Researcher: The target is a bacterial DUF433 domain-containing protein.

Target sequence: MQLEDYFNVLAPNDIRLKGSRIGIETILYDYIYRDRTPEEIAKIYTSLTLEQVYATILYYLHNQESISQYIADWLEWGHQQRQAQARNPHPAAARLQKLREQQKAEKKGYEPQVSHG

Starting minibinder: GKKLSKEDYLLNAIAKVANEIGEDFDWDAATGVIYAVFDPEKAKAFFDDPEHKERIIKLAKILKKVLIQEKKEEDDEKLAILIKNLEEIINQ

Predicted complex (target, then binder):
């Protein structure tokens, strides 16, 4: 069995585990940036086997330069999409925004928001 | 008479939780849940956001509990569908 047999490559920027909708970026973000163990990741994503999680990590370790770029591109795409969606929100999200403003008005009128990281 | 939509049921549940939690309610996580349920293609930007994913799952768990209680009082198939949608979010 070749390592590549674990994956469906739908596009250069869209590599998923066979039998799942989960992309390698989801697994690798948790592994690289959230310090999650393969066992923890498999518990979080119940559609994945532990073998699939380890195969994804091995694929990353074997192809670090290209997969690091894949992850960077995915993160930048997400940033750009969030900015675009804020400018033109889905109707249900627009209703949510109205609900947010209504609840502020009912409690104490206007209060400044302070961002918490 | 007017029937409640999936949108109405979910937004009502969000309003209830927001009122109970108050100023600490996570409106950004609520946006992520909205997109995950109603526009999964765009949800990638919110659901896969490194900062927000766990917050979205946490809120989905809370909302699921509210909708289960609502379903006991109103036997509407749309509530069962929403509960299933939230289960999918939680298990991703």
């Amino acid at each position: 069995m070749q390592l590549e047999d674990y994956f469906n490559v739908l596009a250069p920027n869209d590599i998923r585990l066979k039998g799942s909708r989960i992309g390698i970026e989801t697994i690798l973000y948790d592994y690289i940036y959230r310090d999650r163990t393969p066992e923890e990741i498999a518990k979080i994503y119940t559609s994945l086997t532990l073998e699939q999680v380890y195969a994804t990590i091995l694929y990353y370790l074997h192809n670090q330069e290209s997969i690091s770029q894949y992850i960077a591109d995915w993160l930048e795409w997400g940033h750009q999409q969030r900015q675009a969606q804020a400018r033109n929100p889905h109707p249900a999200a627009a209703r949510l925004q109205k609900l947010r403003e209504q609840q502020k008005a009912e409690k104490k009128g206007y209060e400044p928001q302070v961002s918490h990281g | 008479g007017k029937k409640l939509s999936k949108e109405d049921y979910l937004l009502n549940a969000i309003a209830k939780v927001a009122n109970e939690i108050g100023e600490d309610f996570d409106w950004d996580a609520a946006t992520g849940v909205i997109y995950a349920v109603f526009d999964p293609e765009k949800a990638k930007a919110f659901f896969d956001d490194p900062e927000h994913k766990e917050r979205i799952i946490k809120l989905a768990k809370i909302l699921k509990k509210v909708l289960i209680q609502e379903k006991k009082e109103e036997d509407d198939e749309k509530l069962a569908i929403l509960i299933k949608n939230l289960e999918e979010i939680i298990n991703q």

Modeller: All structures and binding outcomes here are computed predictions, not laboratory measurements.

Researcher: What do the binder mutations P50A and E51Y do in the first round?

Modeller: The pair ranks about level with the start, which remains the current lead. In binder helix 4, P50 rests against target Y29 and L75, and its backbone hydrogen-bonds to target R34. Alanine gives up those contacts, while the new Y51 settles against Y29, possibly offsetting the loss.

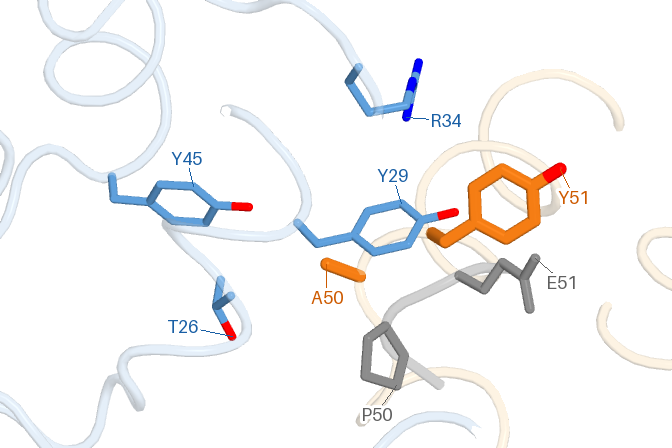
P50A and E51Y near target Y29 and R34, with the old binder laid onto the new pose, old side chains gray, new ones orange and target residues blue. Throughout, dashed lines are the polar contacts of just the one model drawn; some don't hold up in repeat predictions, and the text doesn't count them.

Researcher: How about W27M with I34T, both in helix 2?

Modeller: They are expected to hurt, and no reliable pose emerges. Binder W27 normally covers target L96, L99 and R100, and binder I34 sits against target A92 and A93. A smaller methionine and a more polar threonine probably cover this largely hydrophobic face poorly, though their effects can't be separated.

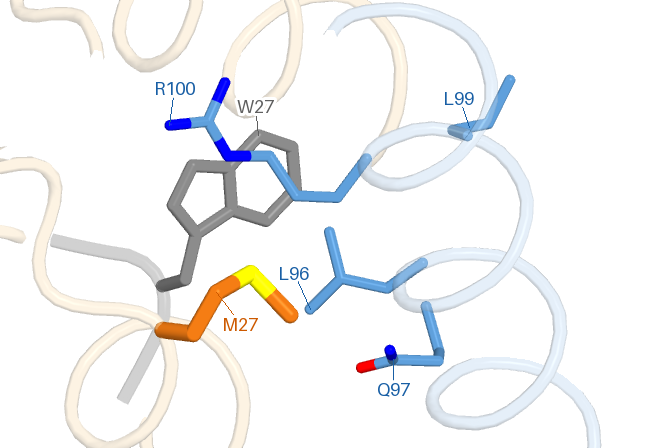
W27M beside target L96, L99 and R100.

Researcher: And N19Q, F38W and K53H together?

Modeller: The ranking hardly moves, so none is kept. Binder position 19 still just grazes target Q103, and tryptophan at 38 meets target H90 and A92 as phenylalanine does. Histidine at 53 swaps a hydrogen bond to target Y45 for packing against it.

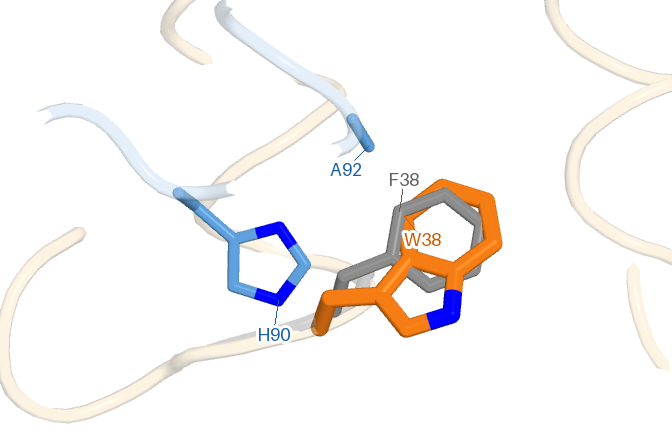
F38W beside target H90 and A92, with the old binder laid onto the new pose.

Researcher: What does K44I do alone?

Modeller: It comes out about even and is left behind. The lysine, in binder helix 3, only brushes target E25 and W77. Isoleucine lies against the W77 ring, but this added hydrophobic contact brings no clear predicted gain.

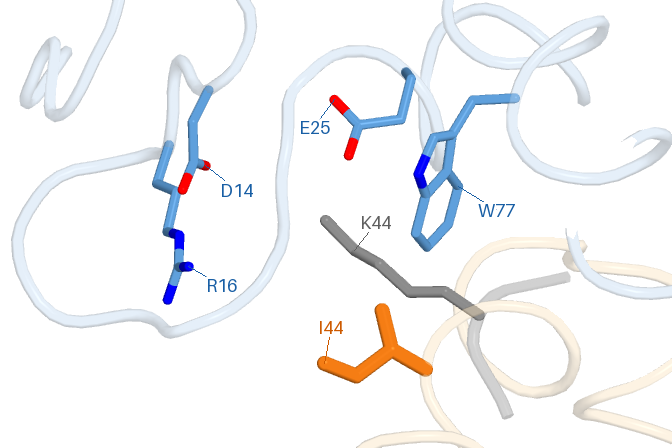
K44I near target E25 and W77.

Researcher: What happens with L11Y and K53I?

Modeller: That variant ranks worse and cannot be placed on the target with confidence. L11, in binder helix 1, nestles against target R95 and L96, where a tyrosine may fit badly. Isoleucine also cannot make the hydrogen bond from binder K53 to target Y45, so either mutation could be responsible.

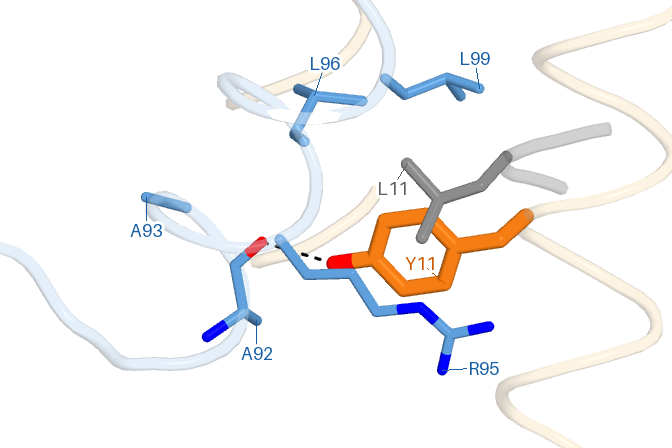
L11Y among target R95, L96 and L99.

Researcher: And F46Y, in helix 3?

Modeller: This is expected to help, and it becomes the current lead. With just a hydroxyl added, the ring's contact shifts from target Q85 to R82, and the backbone of binder D48 gains a hydrogen bond to target W74. A more polar ring plausibly suits the arginine. The gain comes even though binder Y35 loses contact with Q85 and binder E54 approaches the like-charged target D30.

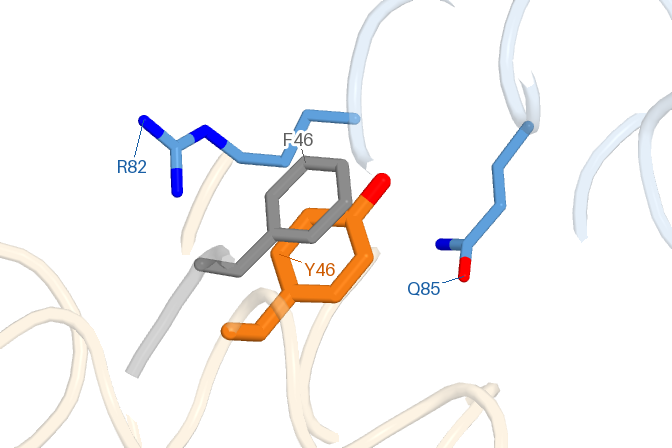
F46Y beside target R82 and Q85.

Researcher: On that background, what about D48A and K53R?

Modeller: The design ranks better, and both carry forward. Alanine at the end of binder helix 3 lies against target W74 and W77, replacing the backbone hydrogen bond to W74. Position 53 leans on target Y45 with either residue. Removing a charge beside the tryptophans seems the likelier cause, but this round doesn't isolate it.

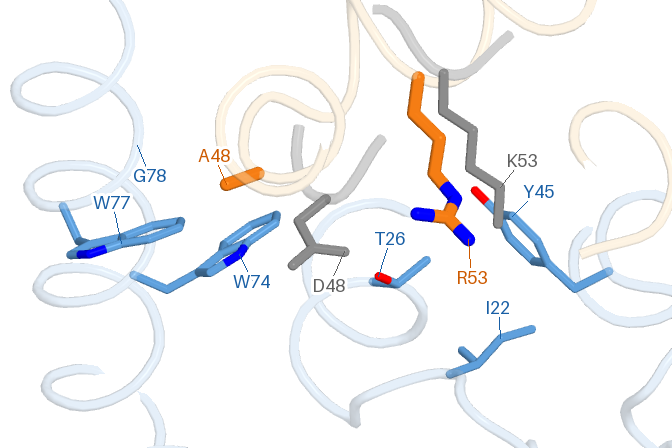
D48A and K53R with target Y45, W74 and W77.

Researcher: How do L11W and H52Y fare?

Modeller: They rank worse than the current lead. Tryptophan at 11 keeps target R95 and L99 but loses L96, and binder E7 stops packing against R95. Position 52 contacts target R82 either way, which suggests the trouble is the bulky ring in helix 1.

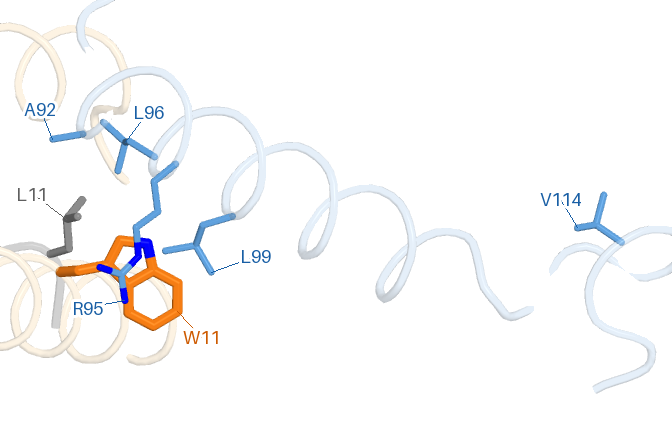
L11W among target R95, L96 and L99.

Researcher: What about N19K, H52L and R53K, which restores that lysine?

Modeller: This combination ranks far better and becomes the current lead. The mutated residues' own contacts don't explain it: K19 only skims target Q103, L52 has less contact with target R82 than the histidine, and K53 has no stable partner. Elsewhere, salt bridges form from binder E23 to target K107 and from binder E51 to target R34. The benefit may therefore be indirect, and no single mutation can be credited.

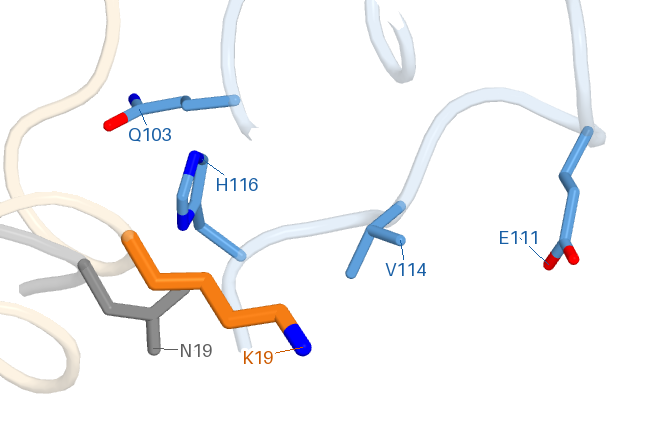
N19K near target Q103 and E111.

Researcher: What comes of D8E with P50V?

Modeller: They are expected to hurt badly. Glutamate at 8 keeps the charge but loses the salt bridge to target R95, so side-chain length may matter. Valine at 50 retains target Y29 but gives up target W74 and the backbone hydrogen bond to target R34. The bridge from binder E51 to R34 disappears too.

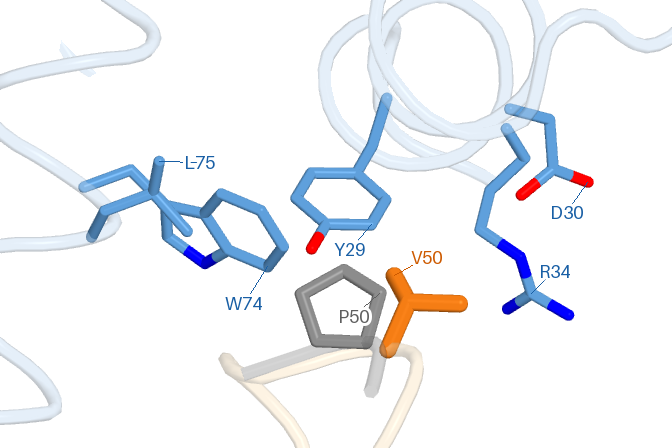
P50V near target Y29, R34 and W74.

Researcher: And L11I with E51Q?

Modeller: The result ranks far worse. Isoleucine still meets target R95 and L96, but glutamine at 51 loses the glutamate's hydrogen bond to target Y29 and its salt bridge to target R34. Binder P50 also loses its backbone bond to R34. The contacts point to the missing negative charge, although isoleucine's different branching could contribute.

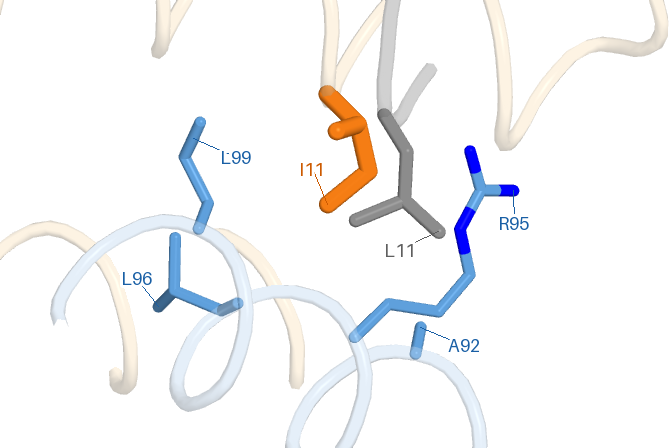
L11I beside target R95 and L96.

Researcher: How does the round with K44I, D49F and K78T go?

Modeller: It ranks worse. Phenylalanine in the binder's loop spreads over target W74, L75, W77 and G78, but forfeits the aspartate's salt bridge to target R82. Binder A45 also loses target W77 and Q81, and binder Y35 loses target Q85. Positions 44 and 78 of the binder make little or no contact, so the new hydrophobic packing apparently fails to repay what it displaces.

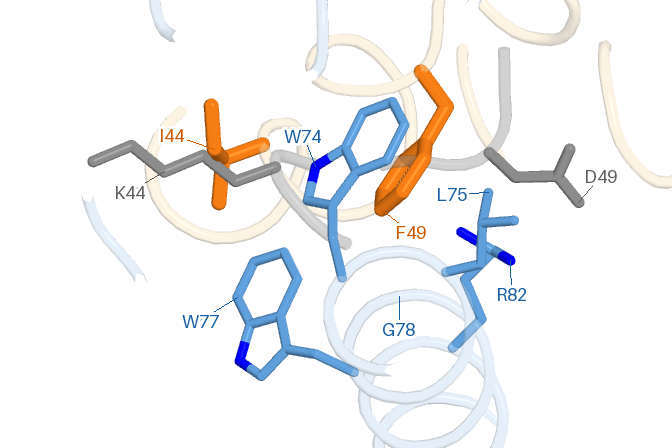
D49F and K44I near target W74, W77 and R82.

Researcher: What about P50E by itself?

Modeller: It is expected to hurt. Like valine, glutamate keeps target Y29 while losing target W74 and the backbone bond to target R34. Proline's rigid ring may position the start of helix 4 for these contacts. Alanine's earlier tie comes with E51Y and in a design that lacks the E51 salt bridge, so proline's value may depend on its neighbours.

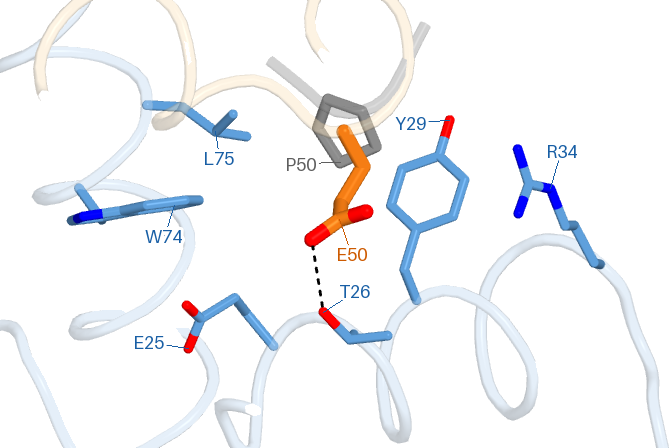
P50E near target Y29, R34 and W74.

Researcher: And T31L with Y46W?

Modeller: There is no real change in rank, and the current lead stays. Leucine in binder helix 2 reaches target A93 and L96, where threonine has only a glancing contact with L96. Tryptophan at 46 reproduces tyrosine's packing against target R82 and its hydrogen bond to target Q85, which suggests either polar aromatic can serve.

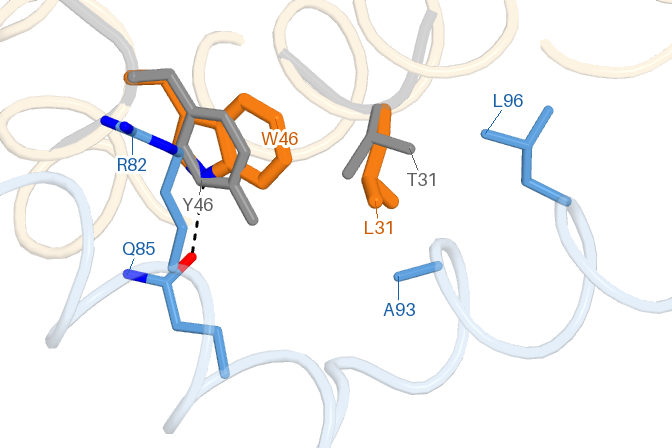
Y46W and T31L with target R82, Q85, A93 and L96.

Researcher: What do E7Q, E23D and F38R do?

Modeller: Together they rank far worse, leaving no trustworthy pose. In the current lead, E7 and E23 form salt bridges with target R95 and K107 respectively, and F38 lies against target H90 and A92. Removing an acid and adding an arginine near this positively charged helix is plausibly unfavorable, but each mutation's share is unknown.

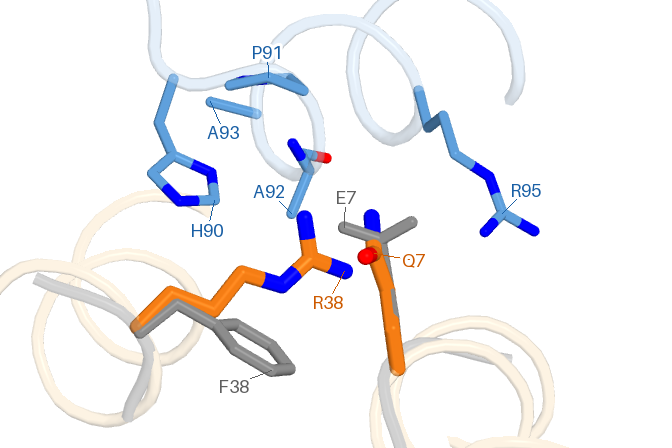
E7Q and F38R near target H90, A92 and R95, with the variant laid onto the earlier design's pose.

Researcher: How about E7D with E51L?

Modeller: These are expected to hurt a great deal. The shorter aspartate loses the salt bridge to target R95 and hardly reaches target A92. Leucine at 51 cannot form glutamate's polar bonds to target Y29 and R34, and binder P50 again loses its bond to R34. As with E51Q, a second mutation clouds the cause.

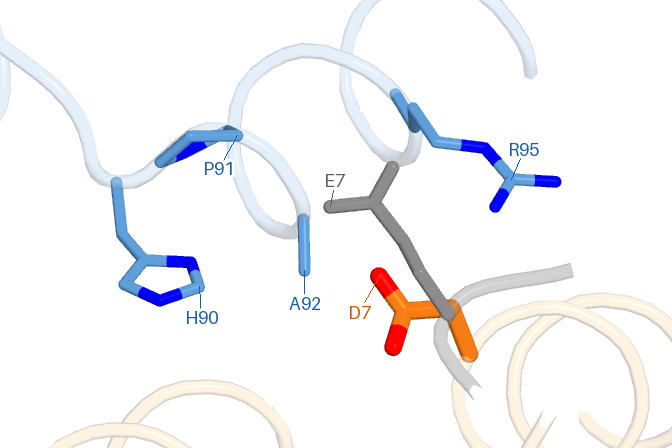
E7D beside target A92 and R95.

Researcher: What does D39H do?

Modeller: It ranks about the same and isn't adopted. Histidine in this binder loop makes fuller contact with target H90 than aspartate does, with no evident benefit to predicted binding.

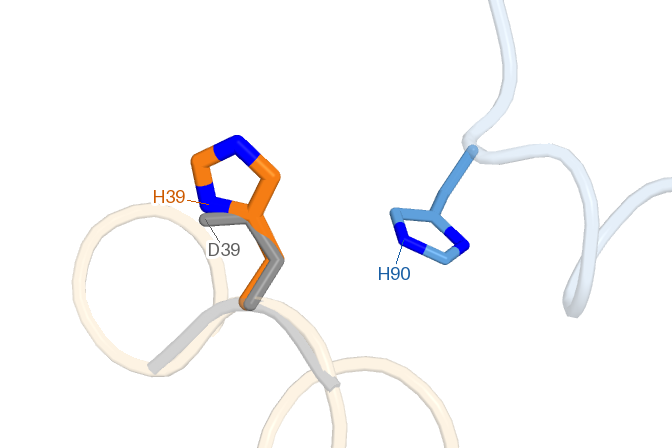
D39H beside target H90.

Researcher: And A30Y, Y35T and A48Y?

Modeller: That set ranks far worse. Binder Y35 fits against target Q85, H90 and A93 and hydrogen-bonds to the H90 backbone, whereas threonine keeps only a faint touch on Q85. The new Y30 retains target L96, and Y48 retains target W74 and W77, even adding a hydrogen bond to W74. Yet binder E7, I14 and A45 each lose packing, so both the missing ring and crowding from the new ones may contribute.

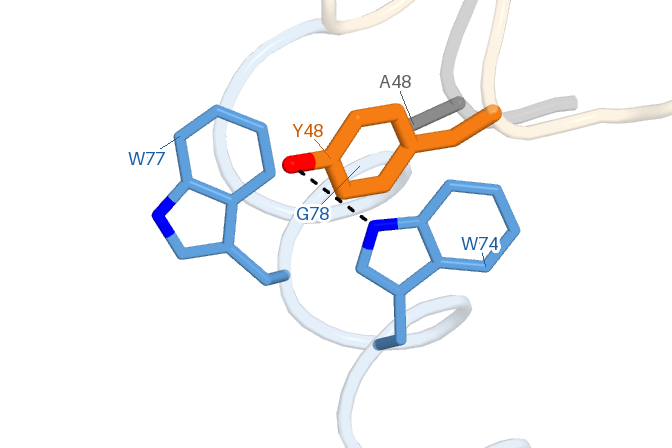
A48Y beside target W74, W77 and G78.

Researcher: What about L11V, E23D and Y46S?

Modeller: The variant ranks worse. Valine reaches target R95 but not L96, while serine loses the hydrogen bond to target Q85 and most contact with target R82. Aspartate at 23 preserves the bridge to target K107, making the smaller side chains at 11 and 46 the likelier causes.

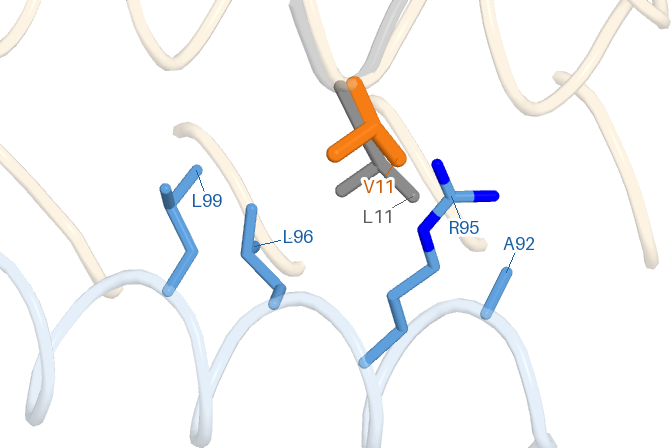
L11V among target R95, L96 and L99.

Researcher: Which design ranks best overall?

Modeller: The one carrying N19K, F46Y, D48A and H52L, with position 53 back at lysine. It ranks far better than the start, and its interface is predicted with confidence.

Its sequence: GKKLSKEDYLLNAIAKVAKEIGEDFDWDAATGVIYAVFDPEKAKAYFADPELKERIIKLAKILKKVLIQEKKEEDDEKLAILIKNLEEIINQ

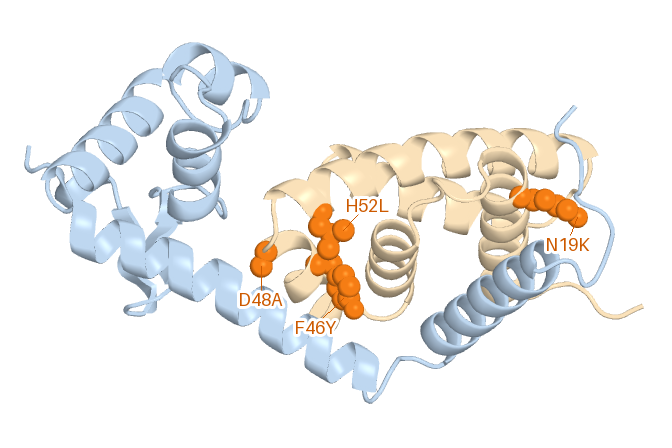
The whole final complex, with the target pale blue, the binder pale orange and side chains that differ from the start as orange spheres.

Researcher: What does this target want from a binder?

Modeller: The predictions favor hydrophobic cover over target A92, A93, L96 and L99, supplied by binder L11, I14, A15, W27, A30, I34 and F38, with Y35 bonding to the backbone of target H90. Around that, they favor acids facing the target's basic residues: E7 and D8 at R95, E23 at K107, D49 at R82, E51 at R34, and E54 at R34 and R36.

They also favor a polar aromatic at binder position 46, beside target R82 and Q85, and proline at 50, beside target Y29 and W74. Single mutations support those two choices. The case for alanine at 48, against target W74 and W77, and for K19 and L52 rests on combined changes.

The things to avoid, judging mostly from combined mutations, are replacing binder L11, shrinking W27, Y35 or Y46, neutralizing the bridging acids, and changing the length of E7 or D8. Extra packing at the edges, as at binder positions 39 and 44, is predicted to add little.